Interviewer: The target is a DUF4274 domain-containing protein from Bacteroidota: MKFVSEKDIDATIEALENYSDEQYEQQMEAFAEAQPVIFAWLFSEEFELLTEDERGYLQYLALIAWKSNEKVNGPVGAVSEDEIGEAEEKNYAMLEATTAKKFRDRLNPFFEETSQEDLLAFAEDAVLESEDDPDAIVSKEGREPIFIAIKTLIDVLTGVRVIECLGV

The starting design is an 85-residue minibinder: NNGETYQQRARRSMGSLAKFIVRYALVAARIAADITYEELVELRGSYADHILDSMEEIVEEEPDEIDEPEDRELLEEVVEKHRNA

The two are predicted to dock like this:
Amino acid sequence: MKFVSEKDIDATIEALENYSDEQYEQQMEAFAEAQPVIFAWLFSEEFELLTEDERGYLQYLALIAWKSNEKVNGPVGAVSEDEIGEAEEKNYAMLEATTAKKFRDRLNPFFEETSQEDLLAFAEDAVLESEDDPDAIVSKEGREPIFIAIKTLIDVLTGVRVIECLGV
Amino acid sequence: NNGETYQQRARRSMGSLAKFIVRYALVAARIAADITYEELVELRGSYADHILDSMEEIVEEEPDEIDEPEDRELLEEVVEKHRNA
């Protein structure tokens, strides 16, 4: 998989900002058709404790990550439920293994292991917010589940070698 | 990066984020409208019932987030189709 840069991510966001509601819905349809299991996973009960705004933001972030990777690496094979579950379990295990107290510092092991540092920085920056910002979408409680969801999405979309290598 | 956070860009880009789940459900409903329940399970795995539950919850909560009457009718039709056999 090729590296997805900050420039690639910013270009994707810029494109989405210029879409009408109808064009945006067409992008969501394209995502759902390409990744039906990922799209369904984002509806799952796992995310029911997020606020409505947080769930919408998660979908927004997921669309950006998917579109940015598809732009750089092209279409990838449909991700399975088992691949999502395995990646998510690994990511929560890594997060729970850290002894750091601050949320940002708990993410250090992920940055040490990733080949997609800019996508991961995007996920980190997306959930970090000033506590005093009245327009903040992500609550303290939402940081972890949203970050882990996007990290899991990055893993399954950029780790596509497992999907494409059926004989392994 | 215009000095804005991703959260600020999301609000400006998206209008109301409260409608995002409704948009997502409508995409799923359009696909589910034309297939059998067995085909839906084949496509979505164990998430098939969660999608239908989510559509039902959106309709039952009666949020003003559903802009068009035909969109509400689509969600209701899909849930009824797959739940009533």
């Amino acid at each position: 998989m090729k590296f997805v840069s900050e420039k690639d991510i910013d270009a994707t966001i810029e494109a989405l900002e210029n879409y009408s509601d109808e064009q945006y819905e067409q992008q969501m349809e394209a995502f759902a058709e390409a990744q039906p299991v990922i799209f369904a996973w984002l509806f799952s009960e796992e995310f029911e404790l997020l606020t409505e705004d947080e769930r919408g933001y998660l979908q927004y972030l997921a669309l950006i990550a998917w579109k940015s990777n598809e732009k750089v690496n092209g279409p990838v094979g449909a991700v399975s439920e088992d691949e999502i579950g395995e990646a998510e379990e690994k990511n929560y295990a890594m997060l729970e293994a850290t002894t750091a107290k601050k949320f940002r510092d708990r993410l250090n092991p992920f940055f040490e292991e990733t080949s997609q540092e800019d996508l991961l920085a995007f996920a980190e920056d997306a959930v970090l917010e000033s506590e005093d910002d009245p327009d903040a979408i992500v609550s303290k409680e939402g940081r972890e589940p949203i970050f882990i969801a996007i990290k899991t999405l990055i893993d399954v979309l950029t780790g596509v070698r497992v999907i494409e290598c059926l004989g392994v | 990066n215009n000095g804005e956070t991703y959260q600020q860009r999301a609000r400006r880009s998206m209008g109301s984020l409260a409608k995002f789940i409704v948009r997502y459900a409508l995409v799923a409903a359009r696909i589910a409208a034309d297939i059998t329940y067995e085909e839906l399970v084949e496509l979505r795995g164990s998430y098939a019932d969660h999608i239908l539950d989510s559509m039902e919850e959106i309709v039952e909560e009666e949020p003003d987030e559903i802009d068009e009457p035909e969109d509400r009718e689509l969600l209701e039709e899909v849930v009824e189709k797959h739940r009533n056999a």

Where do they meet?

Designer: Binder helix 1 lies against target I13, Y57, Y60 and the loop around I137. Helix 2 covers target M28, F39 and F43, while helices 3 and 4 reach target P36, A40 and E81. All structures and binding effects here are computed predictions, not measurements.

Interviewer: How does the variant with F20Q and V27W stack up against the start?

Designer: Binder F20 rests on target Y24, M28, G56, Q59 and Y60, and V27 on target M28, E29 and F39. The variant is predicted to be roughly level, so the start stays. Glutamine only grazes its site, while tryptophan reaches target A32 and E33. A loss and a gain may cancel.

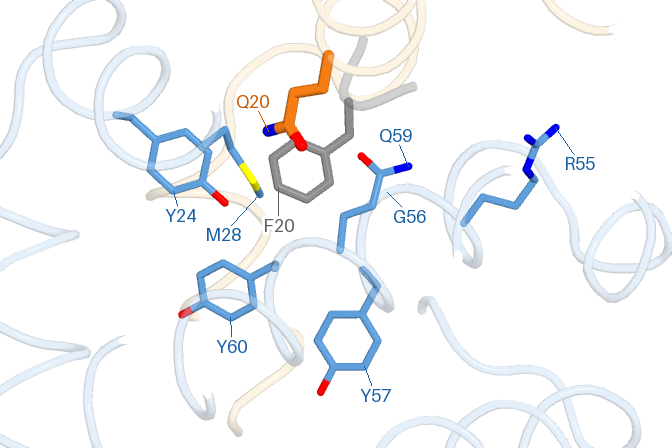
F20Q near target Y24, M28 and Y60, with the old side chain gray, the new one orange and target residues blue. Dashes in these pictures mark polar contacts in a single prediction; the text follows the consensus of the predictions, so the two can differ.

Interviewer: Does L17Y with Y47T bind less or more avidly?

Designer: Binder L17 touches target D53 and I137, and Y47 spans target V37, A40, W41, S44 and E81. The prediction is less avidly, so neither is kept. Y17 meets target E52 and D53, while T47 retains only target S44. Losing the broad ring at 47 is a plausible cause, though neither substitution is isolated.

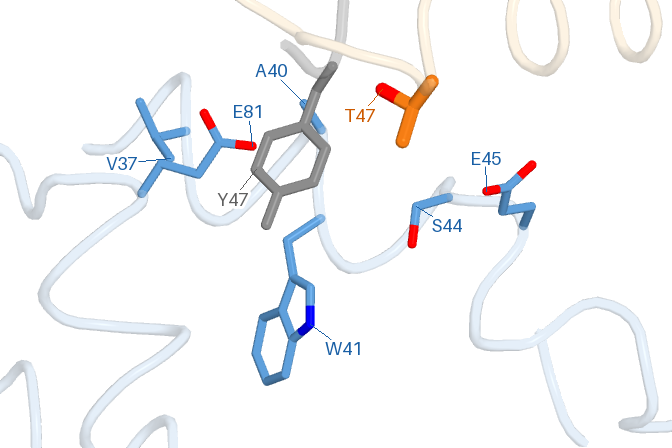
Y47T beside target V37, A40, W41, S44 and E81.

Interviewer: Estimate whether I21R improves, impairs or maintains binding.

Designer: Binder I21 leans on target R55. The substitution likely improves predicted binding by a large margin, giving a new running best. Arginine still lies against R55 despite their like charges, so its direct contacts don't explain the gain. Nearby target E52 may make a positive charge welcome.

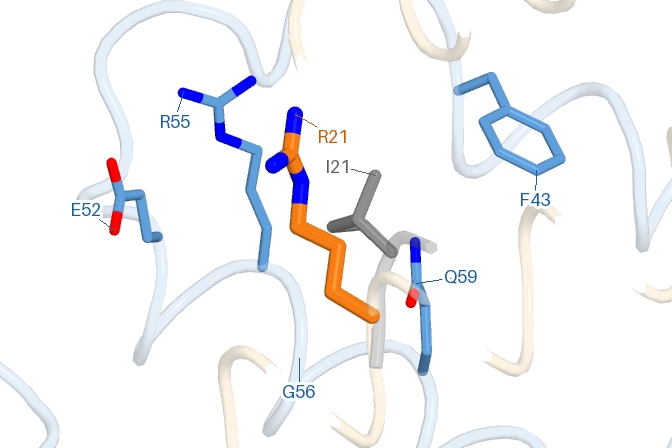
I21R among target E52, R55 and Q59.

Interviewer: How does H50D stack up against that running best?

Designer: Binder H50 contacts target F43, S44 and E45. Modelled binding is roughly level, and histidine stays. Aspartate touches only S44, suggesting that the ring's other contacts add little.

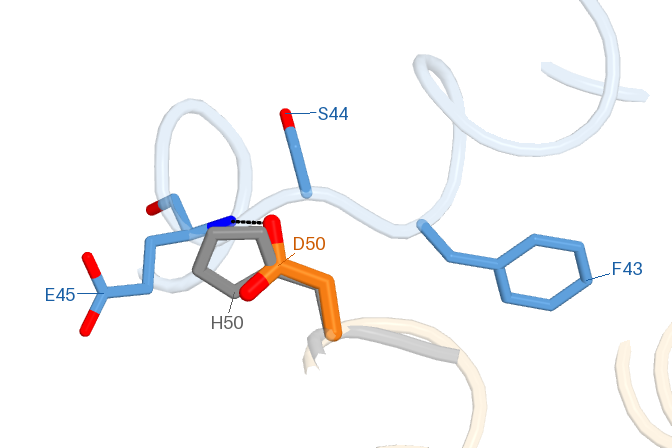
H50D beside target F43, S44 and E45.

Interviewer: Is the R21L variant a less or more avid binder?

Designer: Binder R21 sits against target R55. The variant is predicted to be far less avid, so arginine remains. Leucine touches target E52 and R55, yet fares poorly, as isoleucine does. Hydrophobic bulk alone seems a poor match for this charged patch.

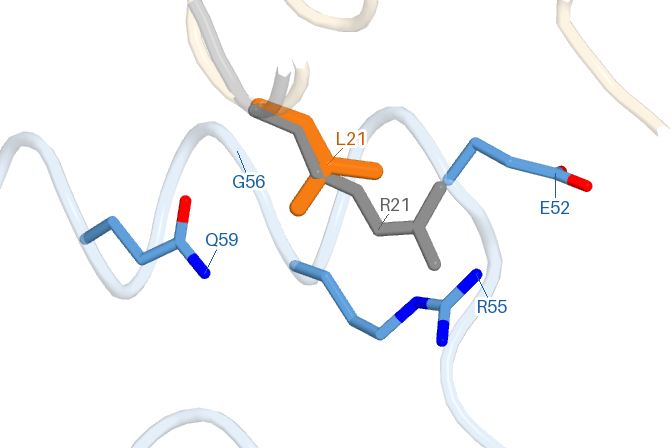
R21L next to target E52 and R55.

Interviewer: What is your estimate for M14V together with Y24F?

Designer: Binder M14 now touches target Y24. The binder's own Y24 nestles among target F31, F39, F43 and Q59, hydrogen bonding to the F39 backbone. The pair likely improves computed binding, and both carry forward. V14 touches target Y24 and Y60, while F24 keeps the ring's contacts, loses the hydrogen bond and adds target M28. This largely nonpolar pocket may prefer a ring without a hydroxyl, but either substitution could be responsible.

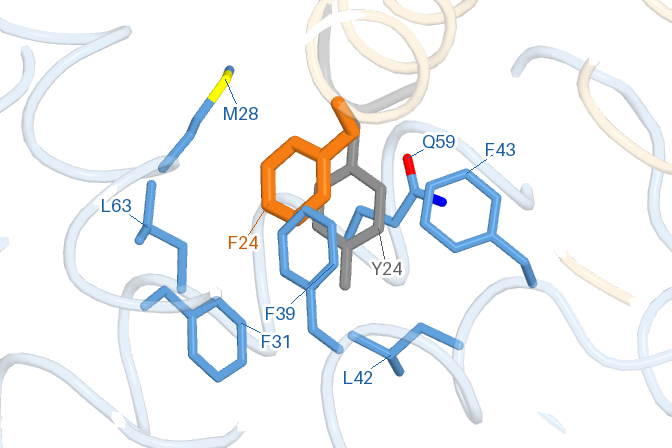
Binder Y24F among target M28, F31, F39, F43 and Q59.

Interviewer: Where does S13H stand against the running best?

Designer: Binder S13 hydrogen bonds to target Y24. The prediction is roughly level, so serine stays. Histidine trades that bond for packing against target L16, E17 and Y24, while binder V14 loses touch with target Y24. The exchange appears even.

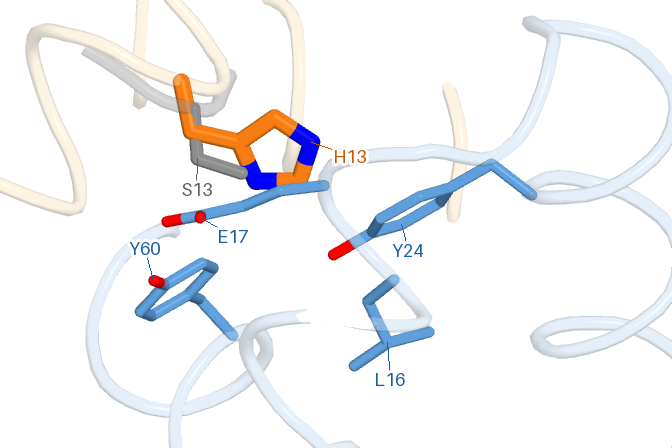
S13H near target L16, E17 and Y24.

Interviewer: Does the R12L variant bind less or more avidly?

Designer: Binder R12 forms a salt bridge with target E17. The variant is expected to bind about equally avidly and is set aside. Leucine makes no lasting target contact. The bridge may be dispensable because binder R9 also pairs with E17.

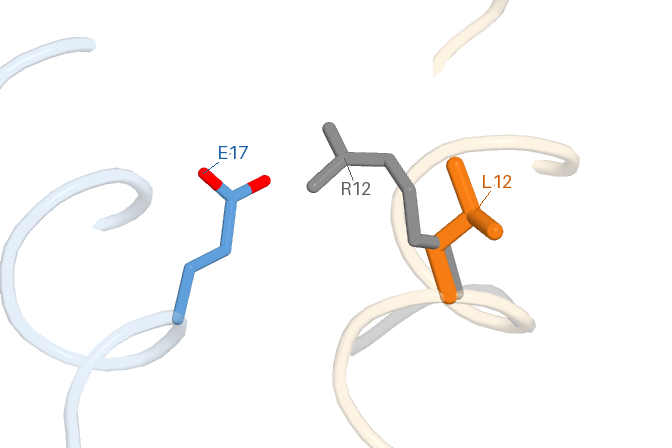
R12L beside target E17.

Interviewer: Would R11D with L17F improve, impair or maintain binding?

Designer: Binder R11 hydrogen bonds to the target D135 backbone and touches I137, while binder L17 contacts target D53, G56, Y57 and I137. The pair likely maintains predicted binding and isn't adopted. D11 only brushes target I137, F17 adds target Y60, and binder Q7 rearranges its hydrogen bonds. Extra aromatic packing might offset the lost arginine.

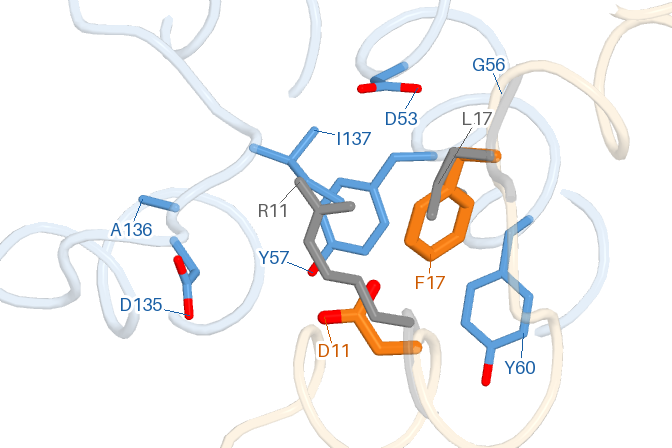
L17F and R11D near target D53, Y57, Y60, D135 and I137.

Interviewer: How does T5Y with G45N compare?

Designer: Both are in binder loops, where T5 touches target E129 and G45 grazes target E81. The variant is modelled far behind the running best and is dropped. Y5 has no stable contact, and N45 presses on E81 while binder S46 loses its backbone hydrogen bond to that residue. The turn may need glycine's flexibility, although T5Y could also contribute.

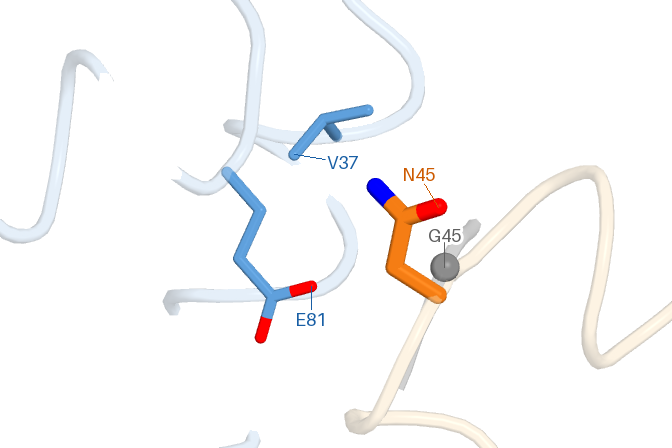
G45N near target V37 and E81.

Interviewer: Is binding less or more avid with A28L and G45Y?

Designer: Binder A28 just reaches target F39, as G45 does target E81. Predicted binding is far less avid, so both small residues stay. L28 contacts target F39 and F43, but binder I51 loses F43 and binder R44 loses target A40. Y45 still only skims E81. Crowding is possible, and both variants replacing G45 fall far back, though neither isolates it.

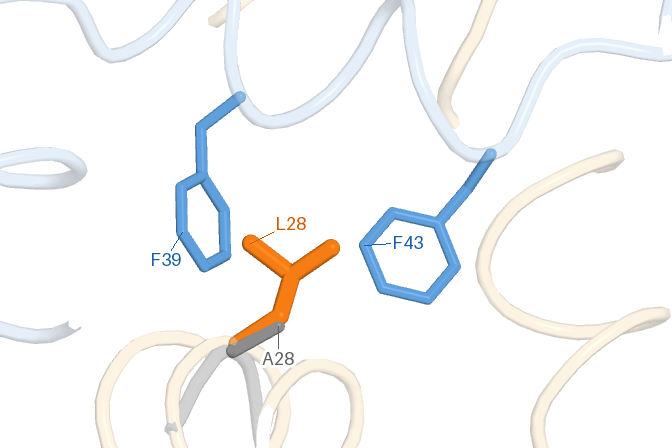
A28L beside target F39 and F43.

Interviewer: Estimate the effect of F24I.

Designer: Binder F24 lies among target M28, F31, F39, F43 and Q59. Isoleucine likely maintains modelled binding, and phenylalanine stays. It keeps all those neighbors except F31, so the pocket seems to accept a nonpolar side chain without a ring.

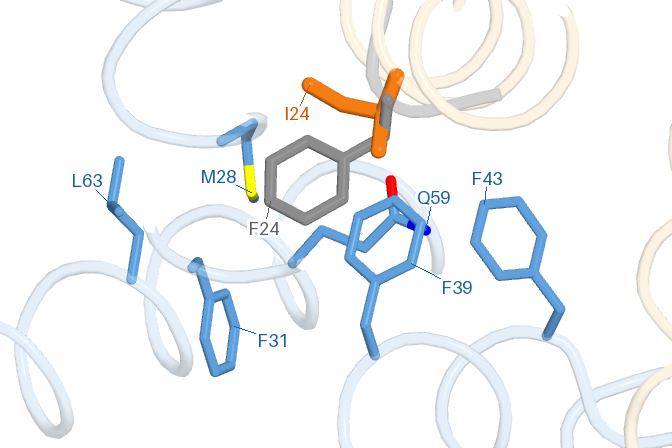
F24I among target M28, F31, F39, F43 and Q59.

Interviewer: How does S46F stack up?

Designer: Binder S46 hydrogen bonds to target E81 through both backbone and side chain. The variant is computed to be roughly level and isn't kept. Phenylalanine preserves the backbone bond, suggesting that the hydroxyl is optional.

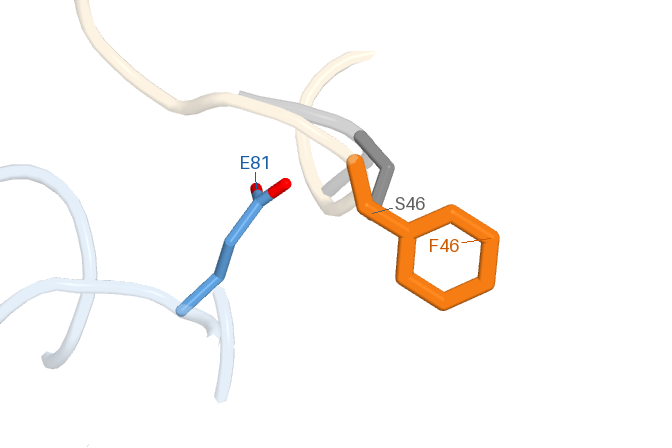
S46F next to target E81.

Interviewer: Does the R21K variant bind less or more avidly than the running best?

Designer: Binder R21 still rests on target R55. About equally avidly is the prediction, so arginine stays. Lysine makes the same contact. With both ahead of isoleucine and leucine, a long, positively charged side chain looks like the useful feature.

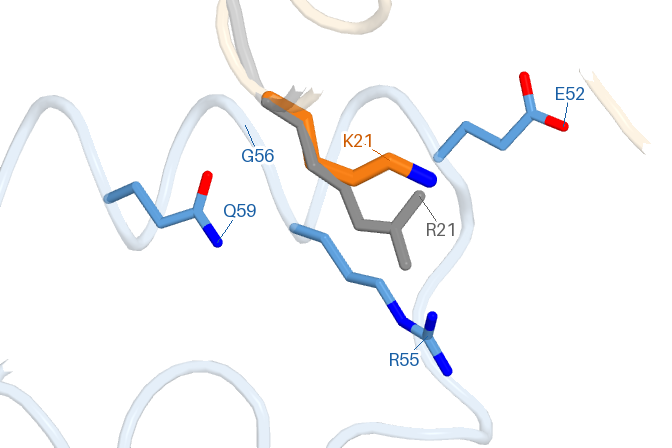
R21K near target E52 and R55.

Interviewer: Should I51L improve, impair or maintain binding?

Designer: Binder I51 touches target A40 and F43. Leucine likely maintains predicted binding and isn't carried forward. It holds only F43, so the A40 contact from this position appears expendable.

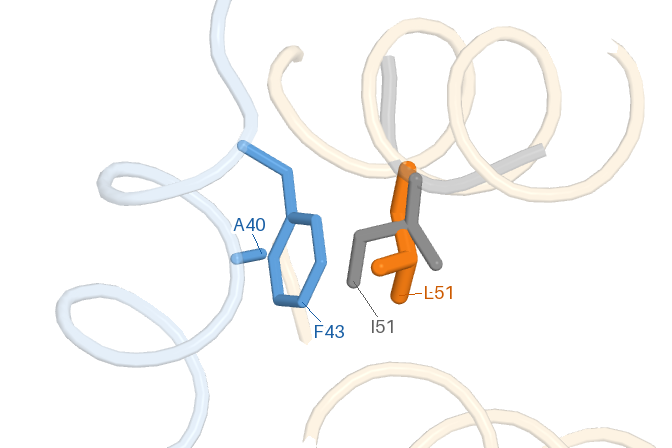
I51L beside target A40 and F43.

Interviewer: How does R44M with E62S stack up against the running best?

Designer: Binder R44 lies on target P36 and A40, and binder E62 sits against the like-charged target E52. The variant is predicted to be ahead, and both substitutions are kept. Methionine covers the same nonpolar patch without a charge, while serine hydrogen bonds to E52. Better matched packing, relief of repulsion or both could account for it.

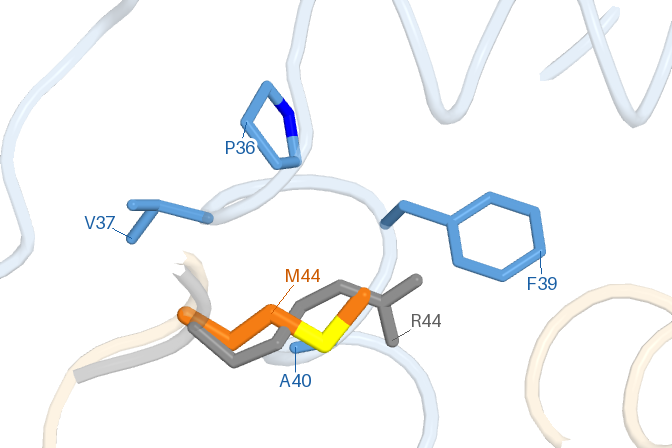
R44M near target P36 and A40.

Interviewer: Which design is best overall?

Designer: The one carrying M14V, I21R, Y24F, R44M and E62S: NNGETYQQRARRSVGSLAKFRVRFALVAARIAADITYEELVELMGSYADHILDSMEEIVEESPDEIDEPEDRELLEEVVEKHRNA

Its predicted binding is far better than the start's, and its interface is modelled with confidence. In this complex, binder R21 also forms a salt bridge with target E52.

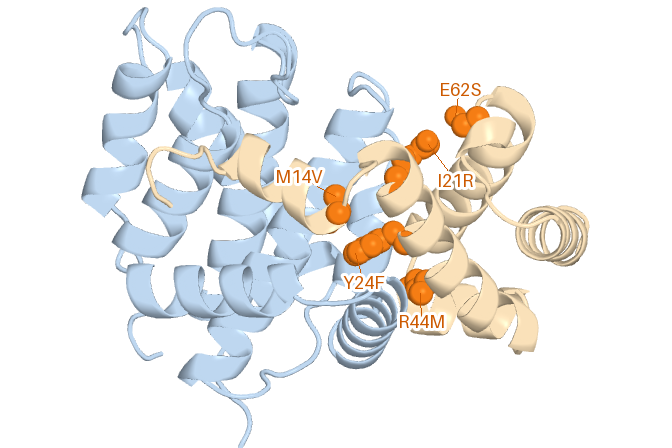
The final complex, with the target pale blue, the binder pale orange and side chains that differ from the start as orange spheres.

Interviewer: What does this target want from a binder?

Designer: The predictions favor arginine or lysine at binder position 21, near target E52 and R55, and a nonpolar residue such as phenylalanine or isoleucine at 24, against target F39 and F43. They favor valine at 14 alongside F24, and methionine at 44 paired with serine at 62. Binder Y47 provides broad aromatic packing, while Y6, Q7 and R9 supply packing, hydrogen bonds and salt bridges, though no variant tests those three.

Binder positions 12, 13, 46, 50 and 51 tolerate the substitutions tried. The predictions argue against isoleucine or leucine at 21. Less certainly, because the evidence comes from paired substitutions, they argue against shrinking Y47, replacing G45 or adding bulk at 5 and 28.